The target was THO complex subunit 6 (THO6) of Arabidopsis thaliana.

Target sequence: MYGDATNWNEDEYRESILKEREIETRTVFRTAWAPPARISNPDAFVVASSDGTLAFHSLNSLVSQSASFGYSKGQDVMVAEPERVVRAHEGPAYDVKFYGEDEDALLLSCGDDGRVRGWKWREFAESDVSLHLKENHLKPLLELINPQHKGPWGALSPMPEINAMSVDPQSGSVFTAAGDSCAYCWDVESGKIKMTFKGHSDYLHTVVSRSSASQILTGSEDGTARIWDCKTGKCVKVIGSQDKKSRLRVSSMALDGSESWLVCGQGKNLALWNLPASECVQTIPIPAHVQDVMFDEKQILTVGAEPLLRRFDLNGALLSQIHCAPCSVFSISLHPAGVVAVGGYGGIVDVISQFGSHLCTFRSSSL

Starting nanobody, numbered sequentially along its chain: DVQLVESGGGLVQAGGSLRLSCAASGFTFSSYAMYWGRQAPGKGREWVSGISYRGSSTAYASSVKGRFTISRDNAKNTLYLQMNNLKPEDTALYYCARWLSGTYPFDYWGQGTQVTVSS

In silico complex, binder last:
Amino acid sequence: MYGDATNWNEDEYRESILKEREIETRTVFRTAWAPPARISNPDAFVVASSDGTLAFHSLNSLVSQSASFGYSKGQDVMVAEPERVVRAHEGPAYDVKFYGEDEDALLLSCGDDGRVRGWKWREFAESDVSLHLKENHLKPLLELINPQHKGPWGALSPMPEINAMSVDPQSGSVFTAAGDSCAYCWDVESGKIKMTFKGHSDYLHTVVSRSSASQILTGSEDGTARIWDCKTGKCVKVIGSQDKKSRLRVSSMALDGSESWLVCGQGKNLALWNLPASECVQTIPIPAHVQDVMFDEKQILTVGAEPLLRRFDLNGALLSQIHCAPCSVFSISLHPAGVVAVGGYGGIVDVISQFGSHLCTFRSSSL
Amino acid sequence: DVQLVESGGGLVQAGGSLRLSCAASGFTFSSYAMYWGRQAPGKGREWVSGISYRGSSTAYASSVKGRFTISRDNAKNTLYLQMNNLKPEDTALYYCARWLSGTYPFDYWGQGTQVTVSS
Repeated sequence: MYGDATNWNEDEYRESILKEREIETRTVFRTAWAPPARISNPDAFVVASSDGTLAFHSLNSLVSQSASFGYSKGQDVMVAEPERVVRAHEGPAYDVKFYGEDEDALLLSCGDDGRVRGWKWREFAESDVSLHLKENHLKPLLELINPQHKGPWGALSPMPEINAMSVDPQSGSVFTAAGDSCAYCWDVESGKIKMTFKGHSDYLHTVVSRSSASQILTGSEDGTARIWDCKTGKCVKVIGSQDKKSRLRVSSMALDGSESWLVCGQGKNLALWNLPASECVQTIPIPAHVQDVMFDEKQILTVGAEPLLRRFDLNGALLSQIHCAPCSVFSISLHPAGVVAVGGYGGIVDVISQFGSHLCTFRSSSL
Repeated sequence: DVQLVESGGGLVQAGGSLRLSCAASGFTFSSYAMYWGRQAPGKGREWVSGISYRGSSTAYASSVKGRFTISRDNAKNTLYLQMNNLKPEDTALYYCARWLSGTYPFDYWGQGTQVTVSS
């Protein structure tokens, strides 16, 4: 019996090939250390991936698994099973944050589907993922949905994605950076928008809260960062060079503990600002596009489109440079004990001690 | 130059189907939300459907919801509209449009492709 060409389904074959490529090119967009933040030995953290999943991992378990395999970096990366996994979004999950500081915290995620979803961390971390009901319906306790916008001819925008979140511990507000060029302040309890921050001319990559001044800072594809008054929603300062020769997106931002120093990842540069002086004090060239930044006290950590974690002082001097297993790194997560998790291309996460040694390297297995 | 070129229109009987395409060039297609609009003879323009730049979010006018499906292939720089169960009132010039960003309206649209639905 022979087949004929009309029984062959090109779309099913193409979809099968695309699925295989997605698995091979999966990306970790964000890692986050779970509460309580005061644990002297960091253990639990969450991985948000391009397949829309959130995966909980235990560092203790990972280190045990890694020891049985013999640690190795790069292409021979251990595939680790998460302690828990949930499909949080249709499309990529871009960011995770914890709302609260203890085991009663909410695990928040945001993604390409324009939603923030939240789970009680205790239930997420303690639930038995082997149960069919939990796999099918570990339902979020919370869902925040981006607004759609009216345009000409009665057009209604598609749901704008949410690229980043920030939680202001002082106010308890959640802020989102959205693909509609706006940031939003949300009342988590009611699920309603309390404030809209409108003024950027292109989508937002990042948002950072500045609790001491009741402000947020946003970084945009339009080449600027902006500082906003949370009480009025008005832009109080535009940072960067939207007027200058080249528009370089502001991909990431961080404040130091005093909230007086701001570092911006912009193209292939770190720009260090002293906010009280309204002055760019330093520009540090980076060989690759900057994808995440943060402060470790007075030091700047950065990752980008290269397999390196770099550390600088406020004068721009390179203090250390550590090779990372992902060839492109999208996330830095620092635990108070000094342990760093980085994640990126290939679904790969590196966990690095305070002294720069690799504690484990793994590919997060998901659904 | 930004260019949006529609194709796939034609004459079809009521209840039939058509698939429209919009070939985009002159810009980074994957960075923009895209829309289909239409204009029936003697009437104003109306929007039909929109899709986010990654394709993860779609929106439809109530008159076409459930019958039309918007999609995009960012590798081919092409926007699609699958139109099923067509009705005579769907007769219109169909055009694709680029949404500039978030809250900012369309900045470019194509010349359109005619869809005529006979009873």

Every structure and binding outcome described here was computed rather than measured.

The first variant changed the binder's tyrosine 104 to threonine, in CDR3, and was predicted to bind just as poorly as the starting design. Neither settled into a reliable position on the target, so the loss of the aromatic ring could not be read from contacts. The starting design remained the reference, the best design so far and the basis for the next variant.

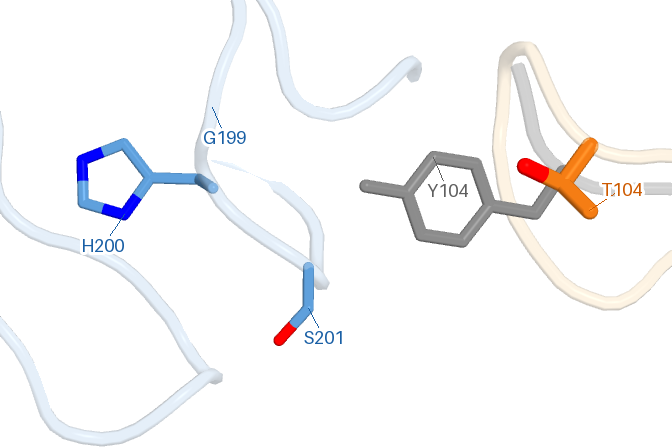
Tyrosine 104 to threonine, with the old side chain in gray, the new one in orange, and target residues Gly199, His200 and Ser201 in blue. Here and below, any dashes link polar atoms that lie close in one sampled model; a bond that most other predictions lack is treated as absent in the text.

Changing serine 30 to arginine in CDR1 and arginine 54 to serine in CDR2 left predicted binding unchanged. The pair moved a positive charge from one binder loop to another, but the placement stayed uncertain, and neither swap was kept.

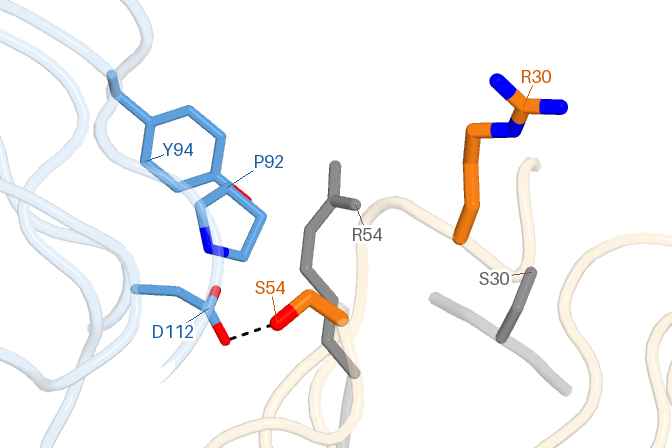
Serine 30 to arginine and arginine 54 to serine, with target Pro92, Tyr94 and Asp112.

A variant combining alanine 33 to tryptophan in CDR1 with arginine 54 to serine was predicted to bind more tightly. Tryptophan offers far more surface for burial than alanine, but without a dependable binding geometry, neither swap could be credited from this comparison alone. Both were carried into the new reference.

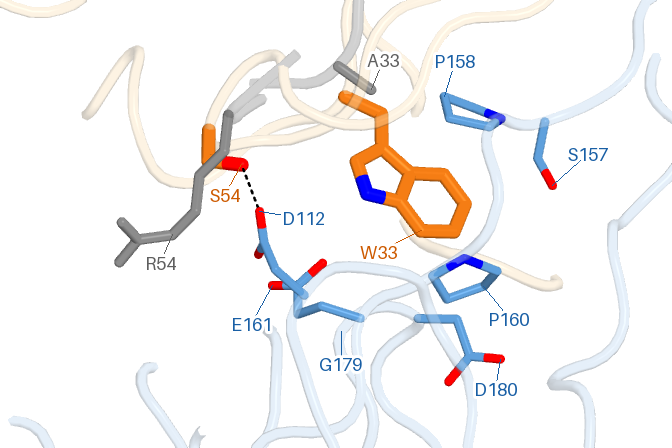
Alanine 33 to tryptophan and arginine 54 to serine, with target Asp112, Ser157, Pro158, Pro160 and Asp180.

Returning tryptophan 33 to alanine while changing arginine 98 to lysine in CDR3 was predicted to be harmful. No contacts could be assigned with confidence. Lysine preserved the positive charge, making the missing ring the likelier cause, though the two effects were not separated.

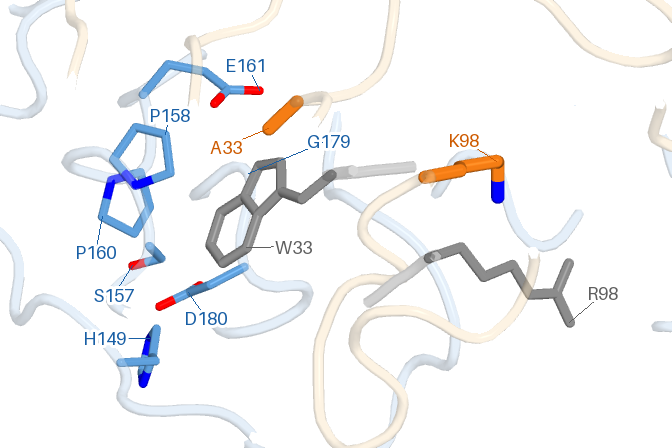
Tryptophan 33 to alanine and arginine 98 to lysine, with target His149, Pro158 and Pro160.

With tryptophan 33 to alanine and tyrosine 104 to histidine, the nanobody was predicted to bind more weakly. Its position was again too uncertain to supply an explanation. The loss of binder Trp33, shared with the preceding variant, suggested that this residue mattered, and the reference retained it.

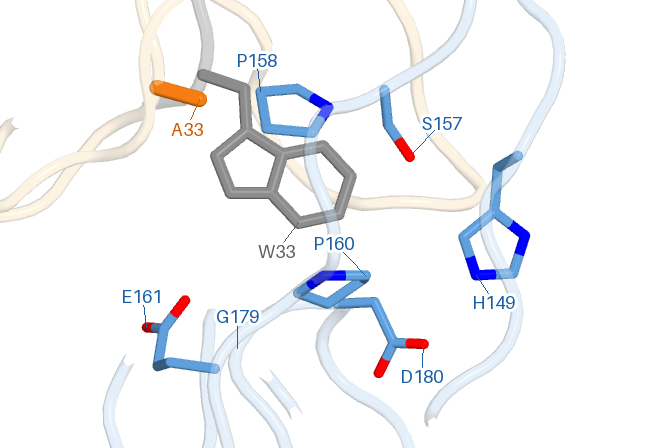
Tryptophan 33 to alanine, with target Ser157, Pro158 and Pro160.

The single CDR2 swap of serine 57 to arginine was predicted to be harmful and was dropped. A long, charged side chain may have fitted less well than a small hydroxyl, but there were no trustworthy contacts to confirm this.

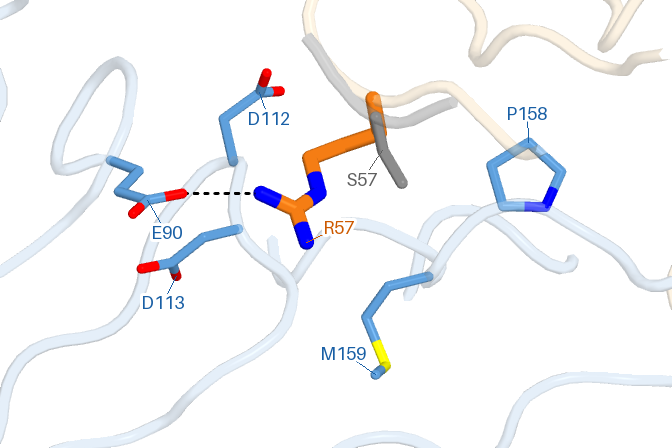
Serine 57 to arginine, with target Glu90, Asp112, Asp113 and Met159.

Changing proline 105 to glutamate in CDR3 was predicted to be helpful, and this variant became the reference. For the first time the binder took up a well-defined position, yet its Glu105 only grazed target Pro152. So slight a contact hardly explained the gain. Because proline restricts the backbone, its removal may have let the loop present neighboring residues better.

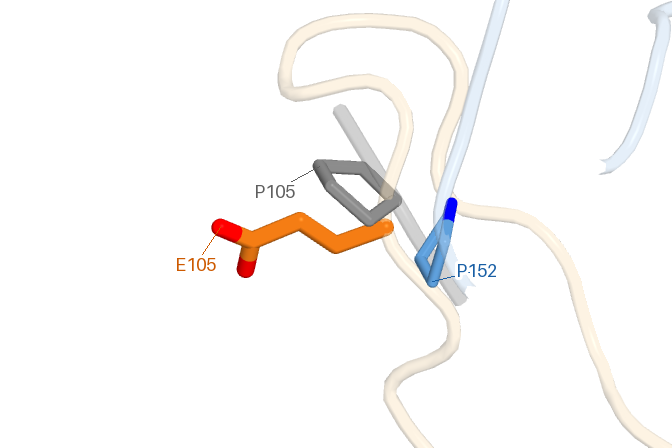
Proline 105 to glutamate beside target Pro152, with the old binder laid onto the new pose.

The next variant combined tryptophan 33 to alanine, serine 56 to arginine in CDR2, and glutamate 105 to proline. It was predicted to bind far more weakly. In the reference, binder Trp33 lay against target Ser157, Pro158 and Pro160, while binder Ser56 formed a hydrogen bond with target Asp112. The variant replaced both side chains, restored the rigid proline and no longer had a definite placement. No one swap could be blamed, and all were discarded.

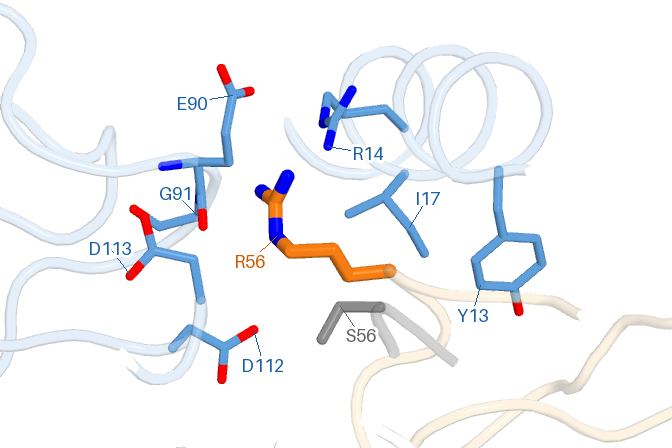
Serine 56 to arginine, with target Glu90, Gly91, Asp112 and Asp113.

On its own, tryptophan 33 to histidine was predicted to be very harmful. Where tryptophan had covered target Ser157, Pro158 and Pro160, histidine left the binder without a reliable position. Proline rings stack well against broad aromatic faces, and the smaller, more polar imidazole was probably a poor substitute. This isolated the importance of Trp33, which stayed.

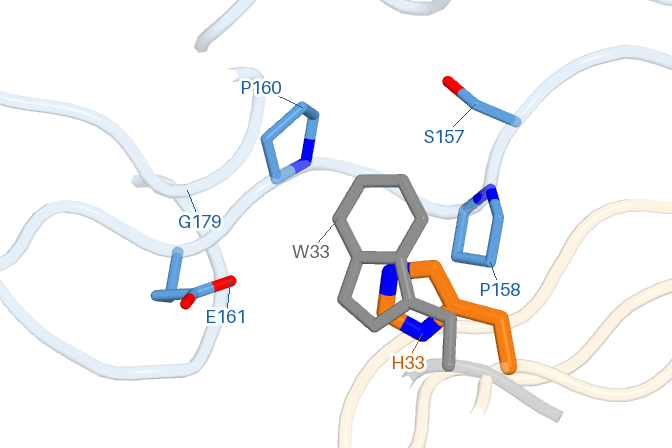
Tryptophan 33 to histidine, with target Ser157, Pro158, Pro160 and Glu161.

Reverting serine 54 to arginine gave a variant predicted to bind slightly more tightly. Serine had offered a hydrogen bond to target Asp112. Arginine formed a salt bridge with that carboxylate, rested against it and target Pro92 and Tyr94, and hydrogen-bonded to the tyrosine. Binder Ser56 also gained packing against Asp112. Arginine's reach and charge appeared to suit this acidic and aromatic patch, and the variant became the reference.

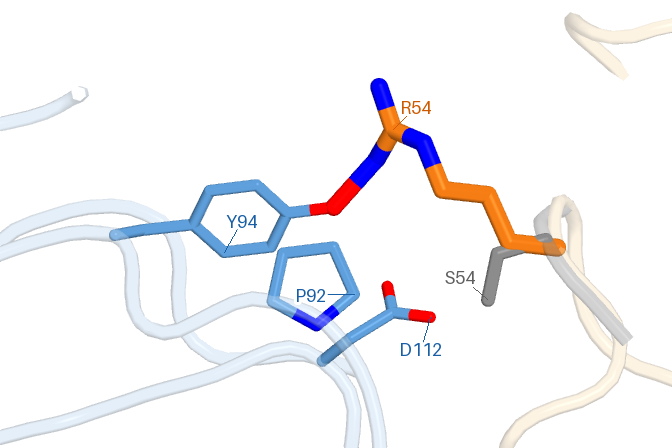
Serine 54 to arginine, with target Pro92, Tyr94 and Asp112.

In CDR3, glycine 102 to serine was predicted to be slightly harmful. Glycine had brushed target Ser181, His200, Ser201 and Asp202, whereas serine made a backbone hydrogen bond with target Lys198. Other contacts appeared, including a hydrogen bond from binder Ser31 to target Arg247. However, binder Tyr35 lost its packing against target Ala155 and Pro158, and binder Arg54 lost its hydrogen bond to target Tyr94. These losses may have outweighed the gains, and glycine was retained.

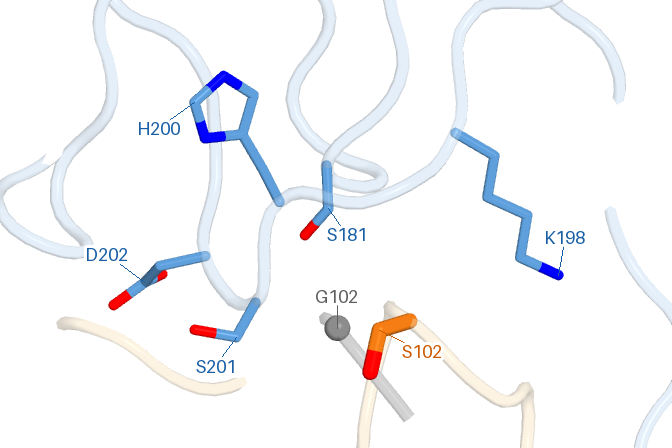
Glycine 102 to serine, with target Ser181, Lys198, His200, Ser201 and Asp202.

A variant carrying serine 31 to arginine in CDR1, tryptophan 33 to histidine, and leucine 100 to serine in CDR3 was predicted to bind more weakly. Binder Ser31 had only skimmed target Tyr203; arginine formed a salt bridge with target Glu221 but approached the like charges of target Arg247 and Arg249. Of the tryptophan's target partners, Ser157, Pro158, Pro160 and Asp180, histidine kept only Pro158. Position 100 made no lasting contact in either form. Binder Trp47 and Tyr53 also lost contacts, and new salt bridges to target Glu12 and Lys19 apparently did not compensate. The reference stood.

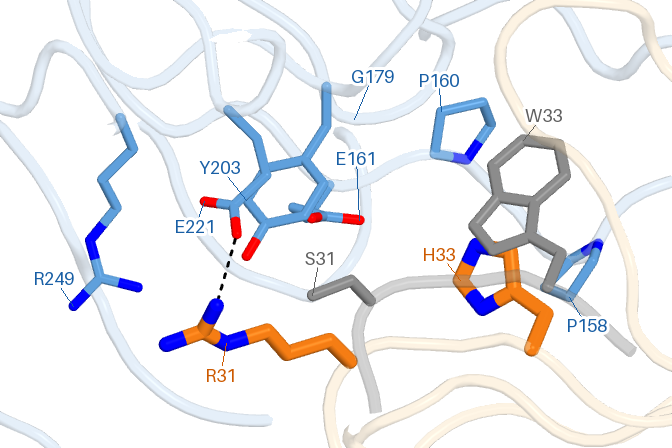
Serine 31 to arginine and tryptophan 33 to histidine, with target Pro158, Tyr203, Glu221 and Arg249.

Together, arginine 54 to serine and the CDR3 swap threonine 103 to arginine were predicted to be slightly harmful, and were not kept. Binder position 103 had no persistent target contact before or after. Ser54 hydrogen-bonded to target Asp112 but gave up the salt bridge and the contacts with target Pro92 and Tyr94, consistent with arginine's small advantage seen earlier.

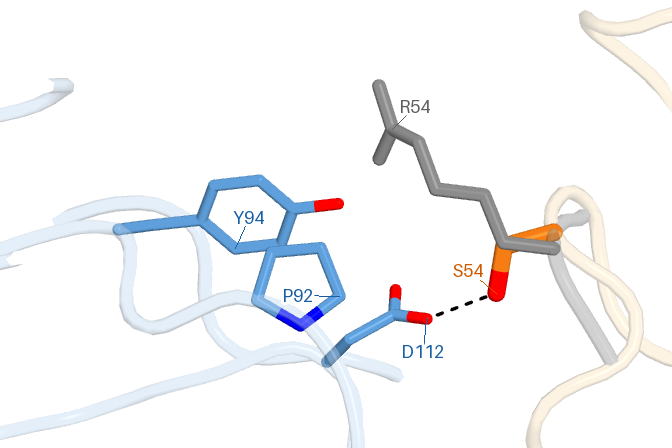
Arginine 54 to serine, with target Pro92, Tyr94 and Asp112.

When serine 31 to arginine accompanied serine 57 to arginine and alanine 59 to tyrosine in CDR2, the nanobody was predicted to bind far more weakly. Binder Arg31 again paired with target Glu221 while lying near target Arg249. Binder Arg57 kept serine's hydrogen bond to the target Met159 backbone and added a salt bridge with target Asp112. Binder Tyr59 turned alanine's glancing contacts into packing against target Pro158 and a hydrogen bond to the Met159 backbone. Meanwhile, binder Trp33 lost its hold on target Ser157, Pro160 and Asp180. The bulkier residues may collectively have displaced the tryptophan, costing more than their own contacts returned.

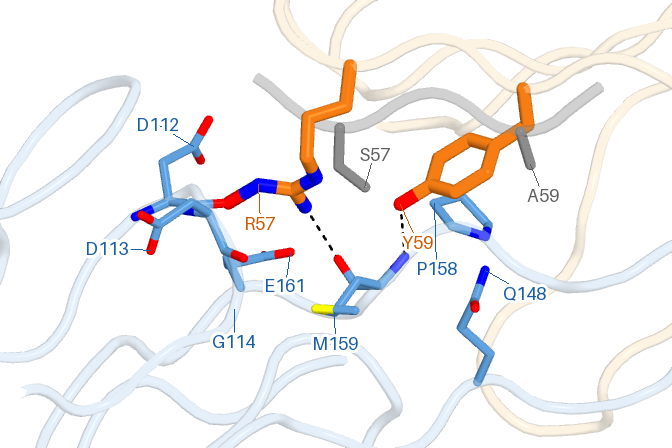
Serine 57 to arginine and alanine 59 to tyrosine, with target Asp112, Asp113, Pro158 and Met159.

The best design overall was the reference in which Arg54 had been restored. It differed from the start only by alanine 33 to tryptophan and proline 105 to glutamate. It was predicted to bind far more tightly than the start, although its modelled interface remained weak.

Final sequence: DVQLVESGGGLVQAGGSLRLSCAASGFTFSSYWMYWGRQAPGKGREWVSGISYRGSSTAYASSVKGRFTISRDNAKNTLYLQMNNLKPEDTALYYCARWLSGTYEFDYWGQGTQVTVSS

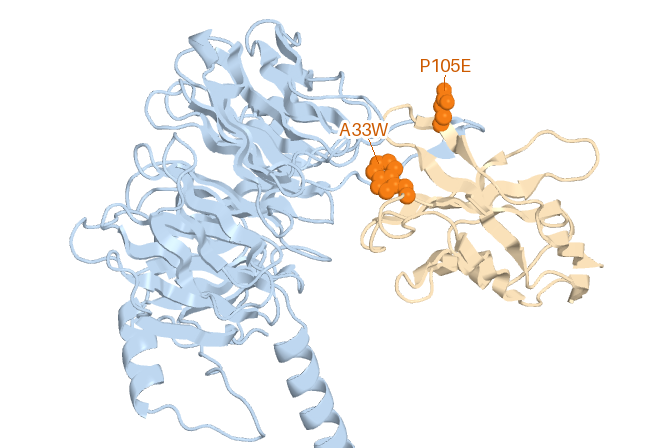
The final complex, with the target in pale blue, the binder in pale orange, and side chains that differ from the start as orange spheres.

Above all, the predictions favored tryptophan at binder position 33, spread over target Pro158 and Pro160, and glutamate over proline at 105, perhaps for backbone freedom. They modestly favored arginine at 54, against target Asp112 and Tyr94, and preferred small residues at 57 (serine) and 102 (glycine). Binder Tyr35, Arg45, Trp47, Tyr95 and Phe106 supplied largely aromatic packing along the target's Pro152 to Pro158 loop segment, though none was varied. The predictions disfavored shrinking Trp33, and also combinations that placed arginine at 31 near the target's arginines or added bulk at 56, 57 and 59. Extra salt bridges brought no net predicted benefit when the tryptophan's packing was eroded.